Interviewer: The target is a ribbon-helix-helix domain-containing protein from Alphaproteobacteria: MRKFSVIIAGRHATSISLEDEFYAALCALAAERNMTLNKLVTEIDGTRTTPNLSSALRLYVLKSLLEKLKSAQA

The starting antibody Fv is: VH: QVQLVQSGAEVKKPGASVKVSCKASGYTFIYYLMNWVRQAPRQGLEWMGMIFPYNGFTRYAQKFKDRVTMTRDTSTSTVYMELSSLRSEDTAVYYCARLMWTIEENEQNIYWGQGTLVTVSS VL: DIVMTQTPLSLSVTPGQPASISCRSSESLEDSYGDIELYWYLHKPGQPPQLLIYLNSNRYSGVPDRFSGSGSGTDFTLKISRVEAEDVGVYYCMQNYNIRRTFGGGTKVEIK

The two are predicted to dock like this:
Amino acid sequence: MRKFSVIIAGRHATSISLEDEFYAALCALAAERNMTLNKLVTEIDGTRTTPNLSSALRLYVLKSLLEKLKSAQA
Amino acid sequence: QVQLVQSGAEVKKPGASVKVSCKASGYTFIYYLMNWVRQAPRQGLEWMGMIFPYNGFTRYAQKFKDRVTMTRDTSTSTVYMELSSLRSEDTAVYYCARLMWTIEENEQNIYWGQGTLVTVSS
Amino acid sequence: DIVMTQTPLSLSVTPGQPASISCRSSESLEDSYGDIELYWYLHKPGQPPQLLIYLNSNRYSGVPDRFSGSGSGTDFTLKISRVEAEDVGVYYCMQNYNIRRTFGGGTKVEIK
């Protein structure tokens, strides 16, 4: 488990725990979008449909990788 | 203890290339971005680019994008910066650095290599 | 790339007196979420640069509370409430708005 904090718009510090592979994948997705990790997490937090931010981040990673797989198969 | 150990000083002629290495230890290499920063004599700090060792993704400063290549070898926990078509103004100390990418509570996030002097002279 | 302009270029301060360093960016560093990707570093001779302030206003671990960062849009300030001998060095602002970092030109702080 990797723990990190983000400062979300309005200056709310939030601590997040992710499995190392999810953390690395999330960082890679942020870099591909020209975003810092803080910005990507803030965006996901603002659009999430689940009450748990860590869960929303894992789902974002999963959905992003599934979309990449679908594109590679086309 | 996190350490970033760079290759030794180099002297090059204009038009040549240089490849500087940075060996990381004391942490999980692939999970942290690695940056390259240089400082010419009596000048400020200049960011050159970064590499994410996890997947090899790179981002370069516009000034260097046509001359710089950053690579990594995950089996040796080493990043490389290669600068081609060297000019006298490329004379500088070159640093690898873990700069802040995220806020990690109760841990130091910022580490710099010892620097590598590259001298470009005819 | 975003240009960072620091003023002054150098600053000579009586020990115990305040110091203020300005940094101006060529583009706004605020994103649509209100986050400000601005950082302050201190580079002492013979040492690697050390981070003082992250995300505009947050002190990095171990940094004394006499250091504070503030600003918005394109205008940012580092303040040292009481300059001490150990604060001598070159101060840099740095932006990371679009993951292409740029440093300001530096401000040398000396004790007079």

Where do they meet?

Designer: VH faces the target's strand around Arg2 to Ile7 and its helical surface from Asp20 to Glu32. VL reaches target Ile7 and the stretch from Asn34 to Glu43. Numbering is sequential along each chain, and antibody residues carry a VH or VL label. All structures and binding effects discussed here are computed, not measured.

Interviewer: The first round changes VL Tyr54 to Leu. What happens?

Designer: The variant is predicted to bind more weakly. This framework tyrosine rests against target Ile7. Leucine may be a poor replacement for its broad ring, but there is no reliable pose to check.

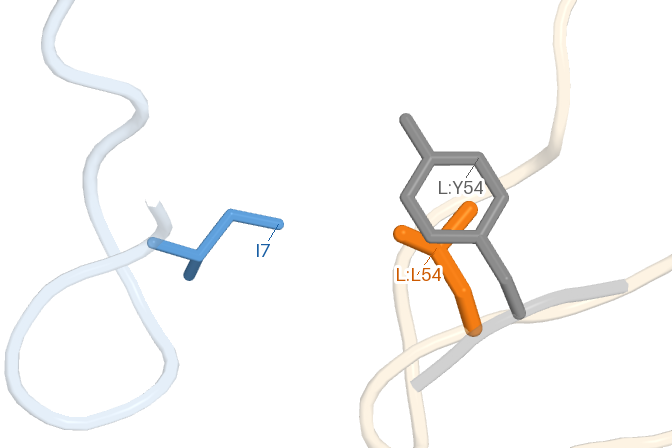
VL Tyr54 to Leu beside target Ile7, with the old side chain gray, the new one orange and target residues blue. Each close-up shows one of several predicted models, with close polar atoms joined by dashes; only those that persist from model to model count as bonds in the text.

Interviewer: And VL Asn58 to Tyr, in CDR-L2?

Designer: It comes out ahead in the prediction and becomes the working design. Asparagine only grazes target Ile7, whereas tyrosine lies against it, probably covering more of that hydrophobic side chain.

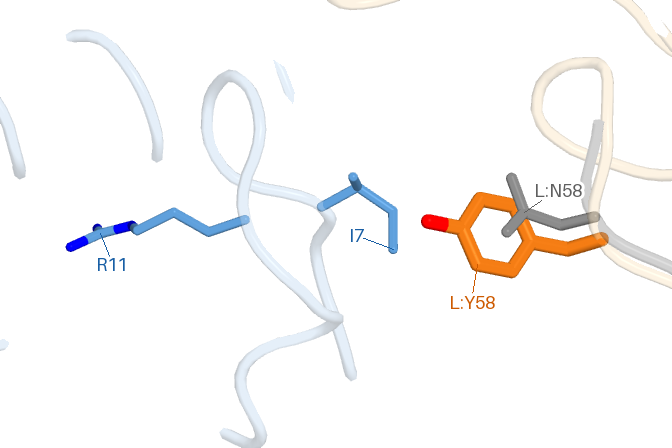
VL Asn58 to Tyr, with target Ile7 and Arg11.

Interviewer: What about VH Tyr31 to Trp, in CDR-H1?

Designer: Predicted binding is weaker, so tyrosine stays. It sits against target Asp20 and Ala24. The larger indole may not fit there, though its placement is uncertain.

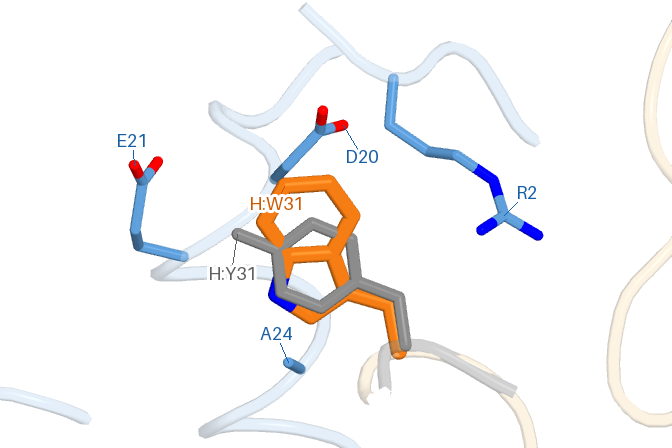
VH Tyr31 to Trp, with target Arg2, Asp20, Glu21 and Ala24.

Interviewer: How does VL Glu37 to Leu fare?

Designer: It falls far behind in the prediction. This CDR-L1 glutamate hydrogen-bonds to target Thr36 and touches Lys39. The variant has no dependable pose, but leucine offers neither a hydrogen-bonding side chain nor a negative charge near the lysine, a likely cost.

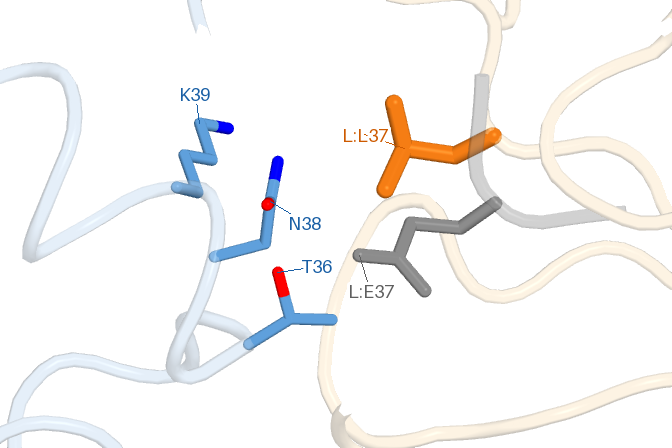
VL Glu37 to Leu, with target Thr36, Asn38 and Lys39.

Interviewer: In CDR-H3, what does VH Ile103 to Asn do?

Designer: It is predicted to bind much more weakly. The isoleucine's backbone hydrogen-bonds to the backbone of target Ser5. Asparagine could in principle do that too, so the hydrophobic side chain may help seat the loop. The variant's structure is too uncertain to tell.

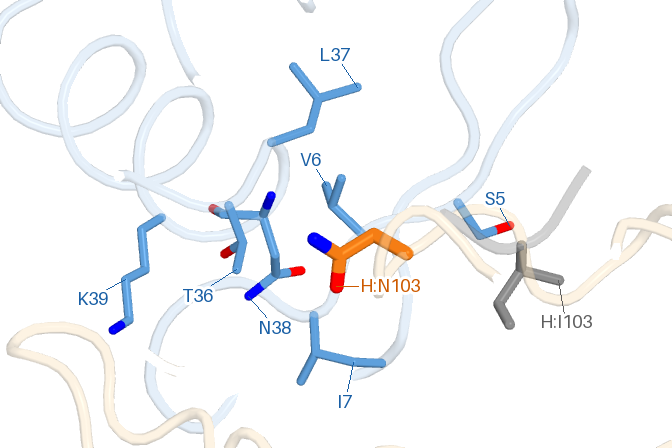
VH Ile103 to Asn, laid onto the earlier design's pose, with target Ser5 to Ile7 and Thr36 to Lys39.

Interviewer: And VH Phe57 to Glu, in CDR-H2?

Designer: That comes out far behind in the prediction, without a trustworthy pose. The ring covers target Ala31 and Glu32. Glutamate would remove that cover and bring a negative charge near another, which plausibly explains the loss.

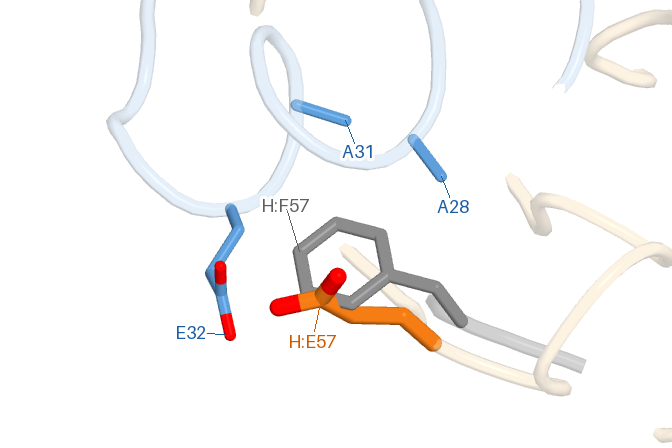
VH Phe57 to Glu, with target Ala28, Ala31 and Glu32.

Interviewer: What follows from VL Ile99 to Gly, in CDR-L3?

Designer: Predicted binding is about the same, and isoleucine stays. It touches target Ala31 and Asn34 through Thr36, while glycine only brushes Asn34. VH Trp101 loses its contact with target Thr36, and VL Tyr97 its backbone hydrogen bond to target Lys39. A new hydrogen bond from VH Arg59 to the backbone of target Ala31 may compensate.

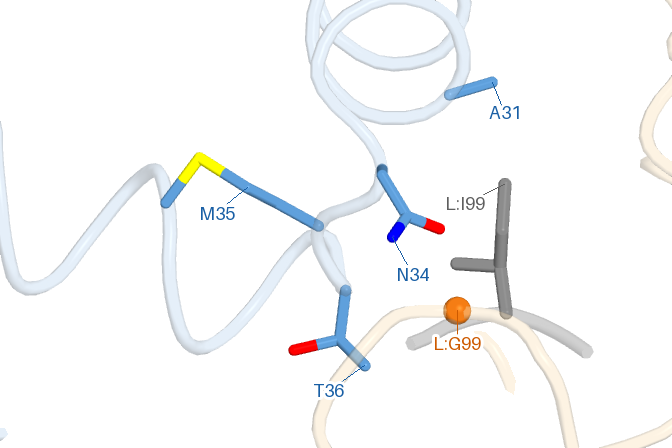
VL Ile99 to Gly, with target Ala31, Asn34, Met35 and Thr36.

Interviewer: How about VH Trp101 to Val?

Designer: Much weaker binding is predicted. This CDR-H3 tryptophan spans target Cys27, Thr36 and Leu37. Valine is probably too short to bridge them, although the variant cannot be placed reliably.

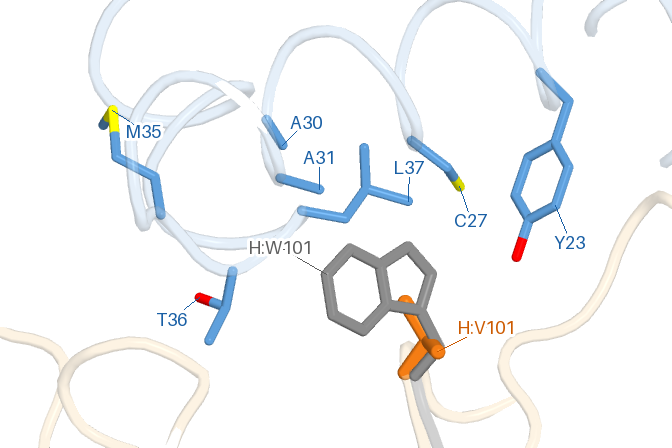
VH Trp101 to Val, with target residues including Cys27, Thr36 and Leu37.

Interviewer: And VH Glu105 to Pro, in the same loop?

Designer: The prediction is essentially level, so glutamate remains. It forms a salt bridge with target Lys3 and hydrogen bonds with Ser5 and Ser15, while proline scarcely reaches Ser5. The contacts do not explain why losing these costs so little.

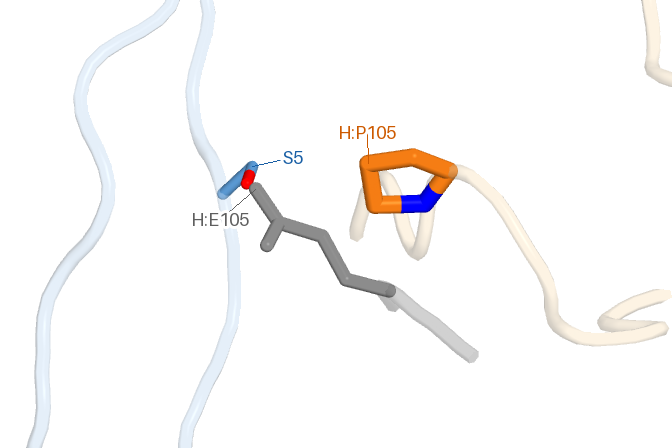
VH Glu105 to Pro near target Ser5, with the old binder laid onto the new pose.

Interviewer: What does VH Thr102 to Val do?

Designer: It is predicted to bind more tightly and joins the working design. Threonine touches target Phe4 and Leu37 and hydrogen-bonds to Tyr23. Valine, similar in shape but with a methyl replacing the hydroxyl, nestles against all three. This patch seems to favor nonpolar contact over that hydrogen bond.

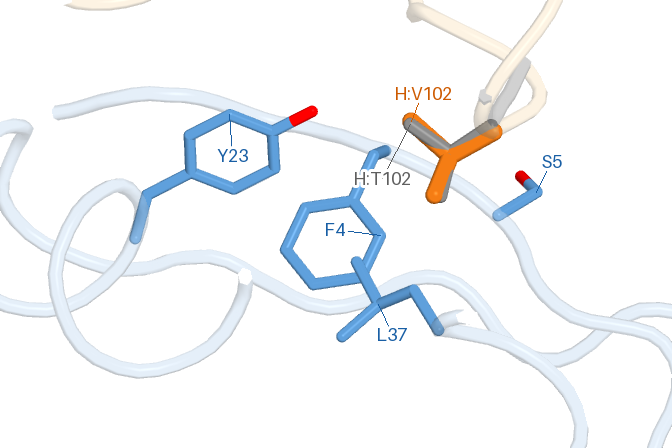
VH Thr102 to Val, with target Phe4, Ser5, Tyr23 and Leu37.

Interviewer: Back in CDR-H2, what about VH Phe52 to Leu?

Designer: It comes out behind in the prediction. Phenylalanine lies across target Ala24, Cys27 and Ala28, and leucine keeps only Ala28. Contacts also shift elsewhere, but a flat ring appears better suited to these small helix residues.

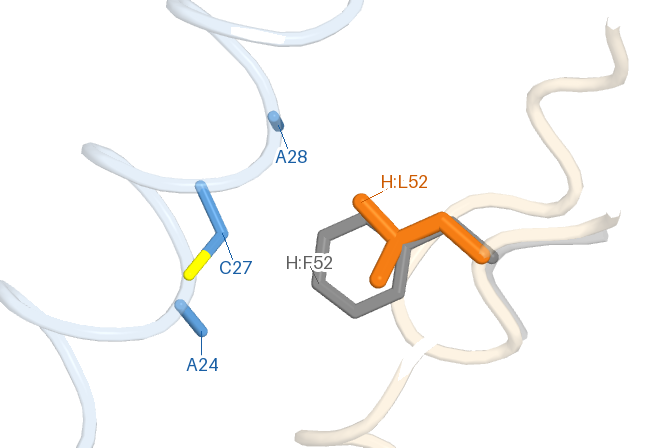
VH Phe52 to Leu, with target Ala24, Cys27 and Ala28.

Interviewer: And nearby, VH Tyr54 to Ser?

Designer: Predicted binding hardly changes, and tyrosine is kept. Its ring covers target Ala24, Ala25 and Ala28, whereas serine just skims Ala24. Some neighboring contacts also go, but VH Tyr31 gains hydrogen bonds to target Asp20 and the Met1 backbone, possibly offsetting the losses.

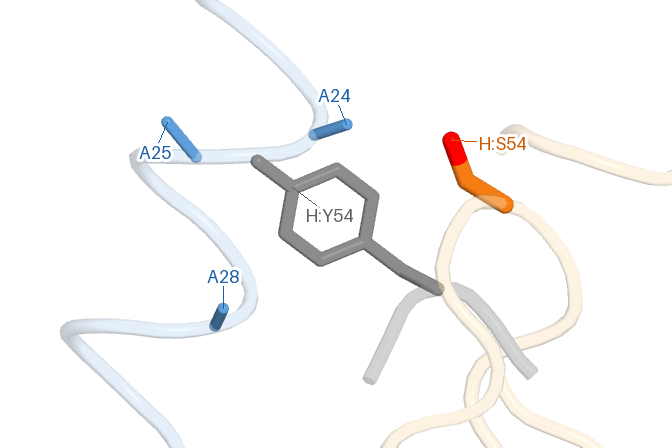
VH Tyr54 to Ser, with target Ala24, Ala25 and Ala28.

Interviewer: What happens with VL Tyr33 to Asn, in CDR-L1?

Designer: It roughly ties in the prediction and is not carried forward. Tyrosine contacts target Met35, Lys39, Thr42 and Glu43, hydrogen-bonding to the last. Asparagine retains only Thr42, so contacts alone do not account for the tie.

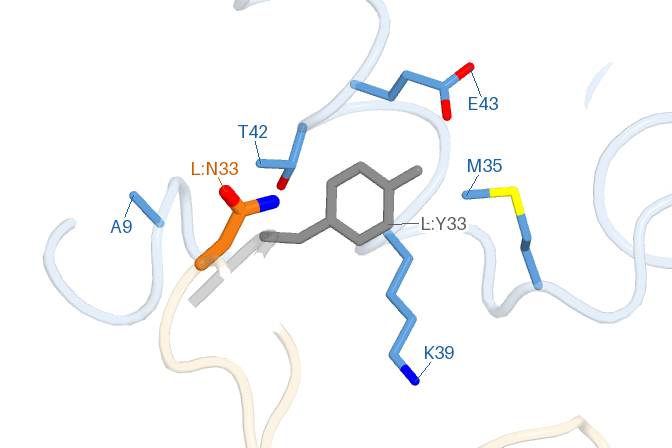
VL Tyr33 to Asn, with target Ala9, Met35, Lys39, Thr42 and Glu43.

Interviewer: And VL Tyr33 to Phe?

Designer: That variant is predicted to bind more weakly. The ring keeps the same neighbors but loses the hydrogen bond to target Glu43. Asparagine is tolerated without that bond, so the trouble may be a wholly nonpolar ring beside charged residues.

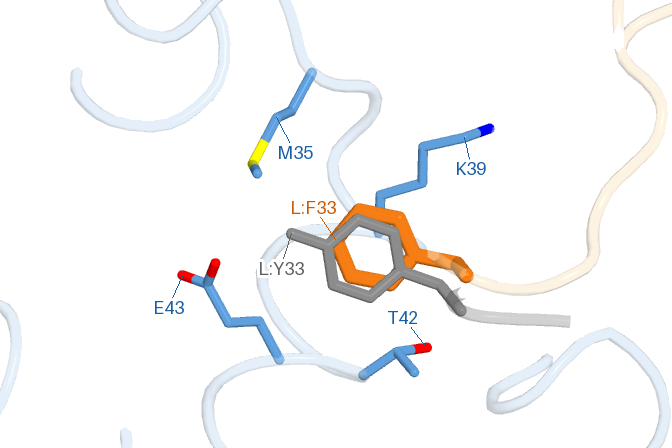
VL Tyr33 to Phe, with target Met35, Lys39, Thr42 and Glu43.

Interviewer: How does VH Trp101 to Leu compare with the working design?

Designer: It comes out behind in the prediction. Leucine still reaches target Cys27 and Leu37 but not Thr36, and VH Ile103 loses its packing against target Ser5. Together with the valine round, this suggests that the site needs a large side chain.

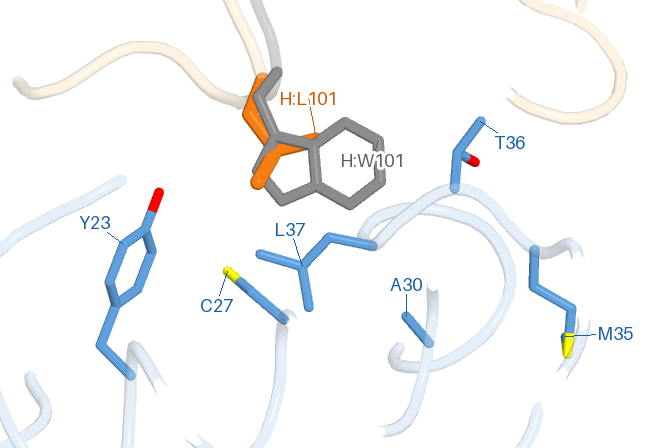
VH Trp101 to Leu, with target residues including Cys27, Thr36 and Leu37.

Interviewer: What about VL Tyr97 to Gln, in CDR-L3?

Designer: It is predicted to bind much more tightly, and the substitution is kept. Tyrosine leans on target Lys39 and makes a backbone hydrogen bond to it. Glutamine only lightly touches Lys39 and Asn34, while VH Arg59 gains packing against target Asn34. These changes do not readily explain so large a gain.

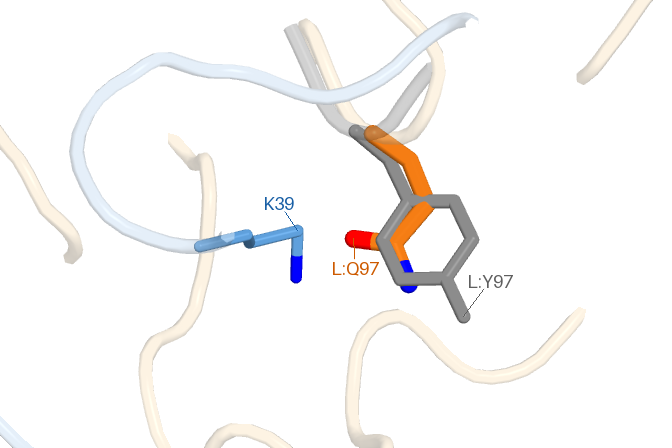
VL Tyr97 to Gln, with target Lys39.

Interviewer: And VH Leu33 to Phe, in CDR-H1?

Designer: The prediction puts it ahead, making it the working design. Leucine has no consistent target contact, while phenylalanine reaches target Ala31. That added hydrophobic contact may outweigh the packing lost between VH Phe57 and target Glu32, and between VH Glu105 and target Lys3.

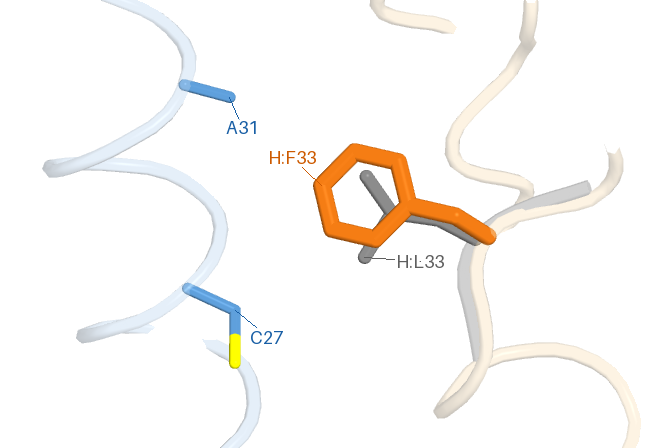
VH Leu33 to Phe, with target Cys27 and Ala31.

Interviewer: What does VH Tyr54 to Gly do?

Designer: Weaker binding is predicted, so tyrosine stays. Glycine gives up target Ala24, Ala25 and Ala28, and VH Phe52 loses target Cys27, although contacts with target Glu32 and Lys3 return elsewhere. Since serine is tolerated in an earlier working design, glycine's flexibility may matter more than the missing ring.

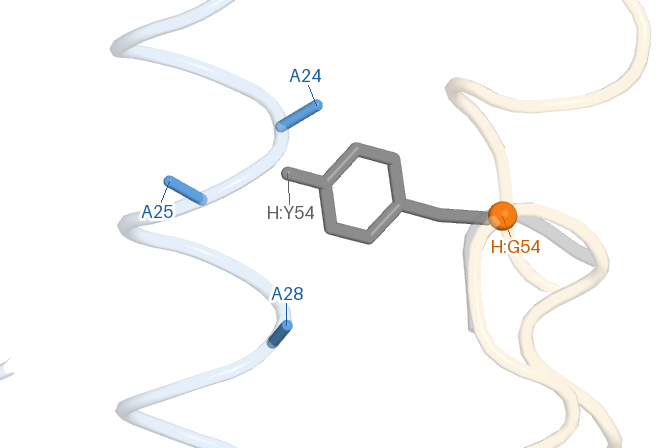
VH Tyr54 to Gly, with target Ala24, Ala25 and Ala28.

Interviewer: Which design ranks highest overall?

Designer: The one combining VH Leu33 to Phe, VH Thr102 to Val, VL Asn58 to Tyr and VL Tyr97 to Gln. It is predicted to bind much more tightly than the start, with a confidently modelled interface: VH: QVQLVQSGAEVKKPGASVKVSCKASGYTFIYYFMNWVRQAPRQGLEWMGMIFPYNGFTRYAQKFKDRVTMTRDTSTSTVYMELSSLRSEDTAVYYCARLMWVIEENEQNIYWGQGTLVTVSS VL: DIVMTQTPLSLSVTPGQPASISCRSSESLEDSYGDIELYWYLHKPGQPPQLLIYLNSYRYSGVPDRFSGSGSGTDFTLKISRVEAEDVGVYYCMQNQNIRRTFGGGTKVEIK

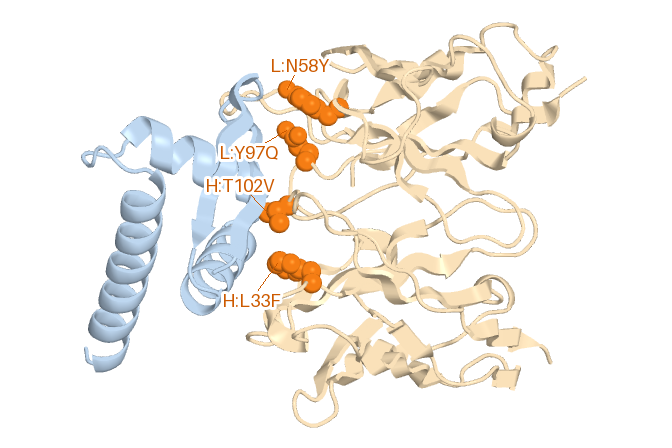
The final complex, with the target pale blue, the binder pale orange and side chains that differ from the start as orange spheres.

Interviewer: So what does this target want from a binder?

Designer: The predictions favor aromatic rings at VH positions 33, 52 and 57, over the target's alanine-rich helix. They also favor a hydrophobic stretch in CDR-H3: bulky VH Trp101 across target Cys27 and Leu37, VH Val102 against target Phe4 and Tyr23, and VH Ile103 pairing its backbone with target Ser5. Tyrosines at VL positions 54 and 58 suit the area around target Ile7.

Near target Thr36, Lys39 and Glu43, the predicted preference is polar: VL Glu37, VL Gln97, and tyrosine or asparagine at VL position 33. VL Ile99 and VH Glu105 each tolerate the one substitution tried.

The predictions argue against shrinking VH Trp101, enlarging VH Tyr31, putting glycine at VH position 54, placing an acid at VH position 57, or making VL positions 33 and 37 nonpolar.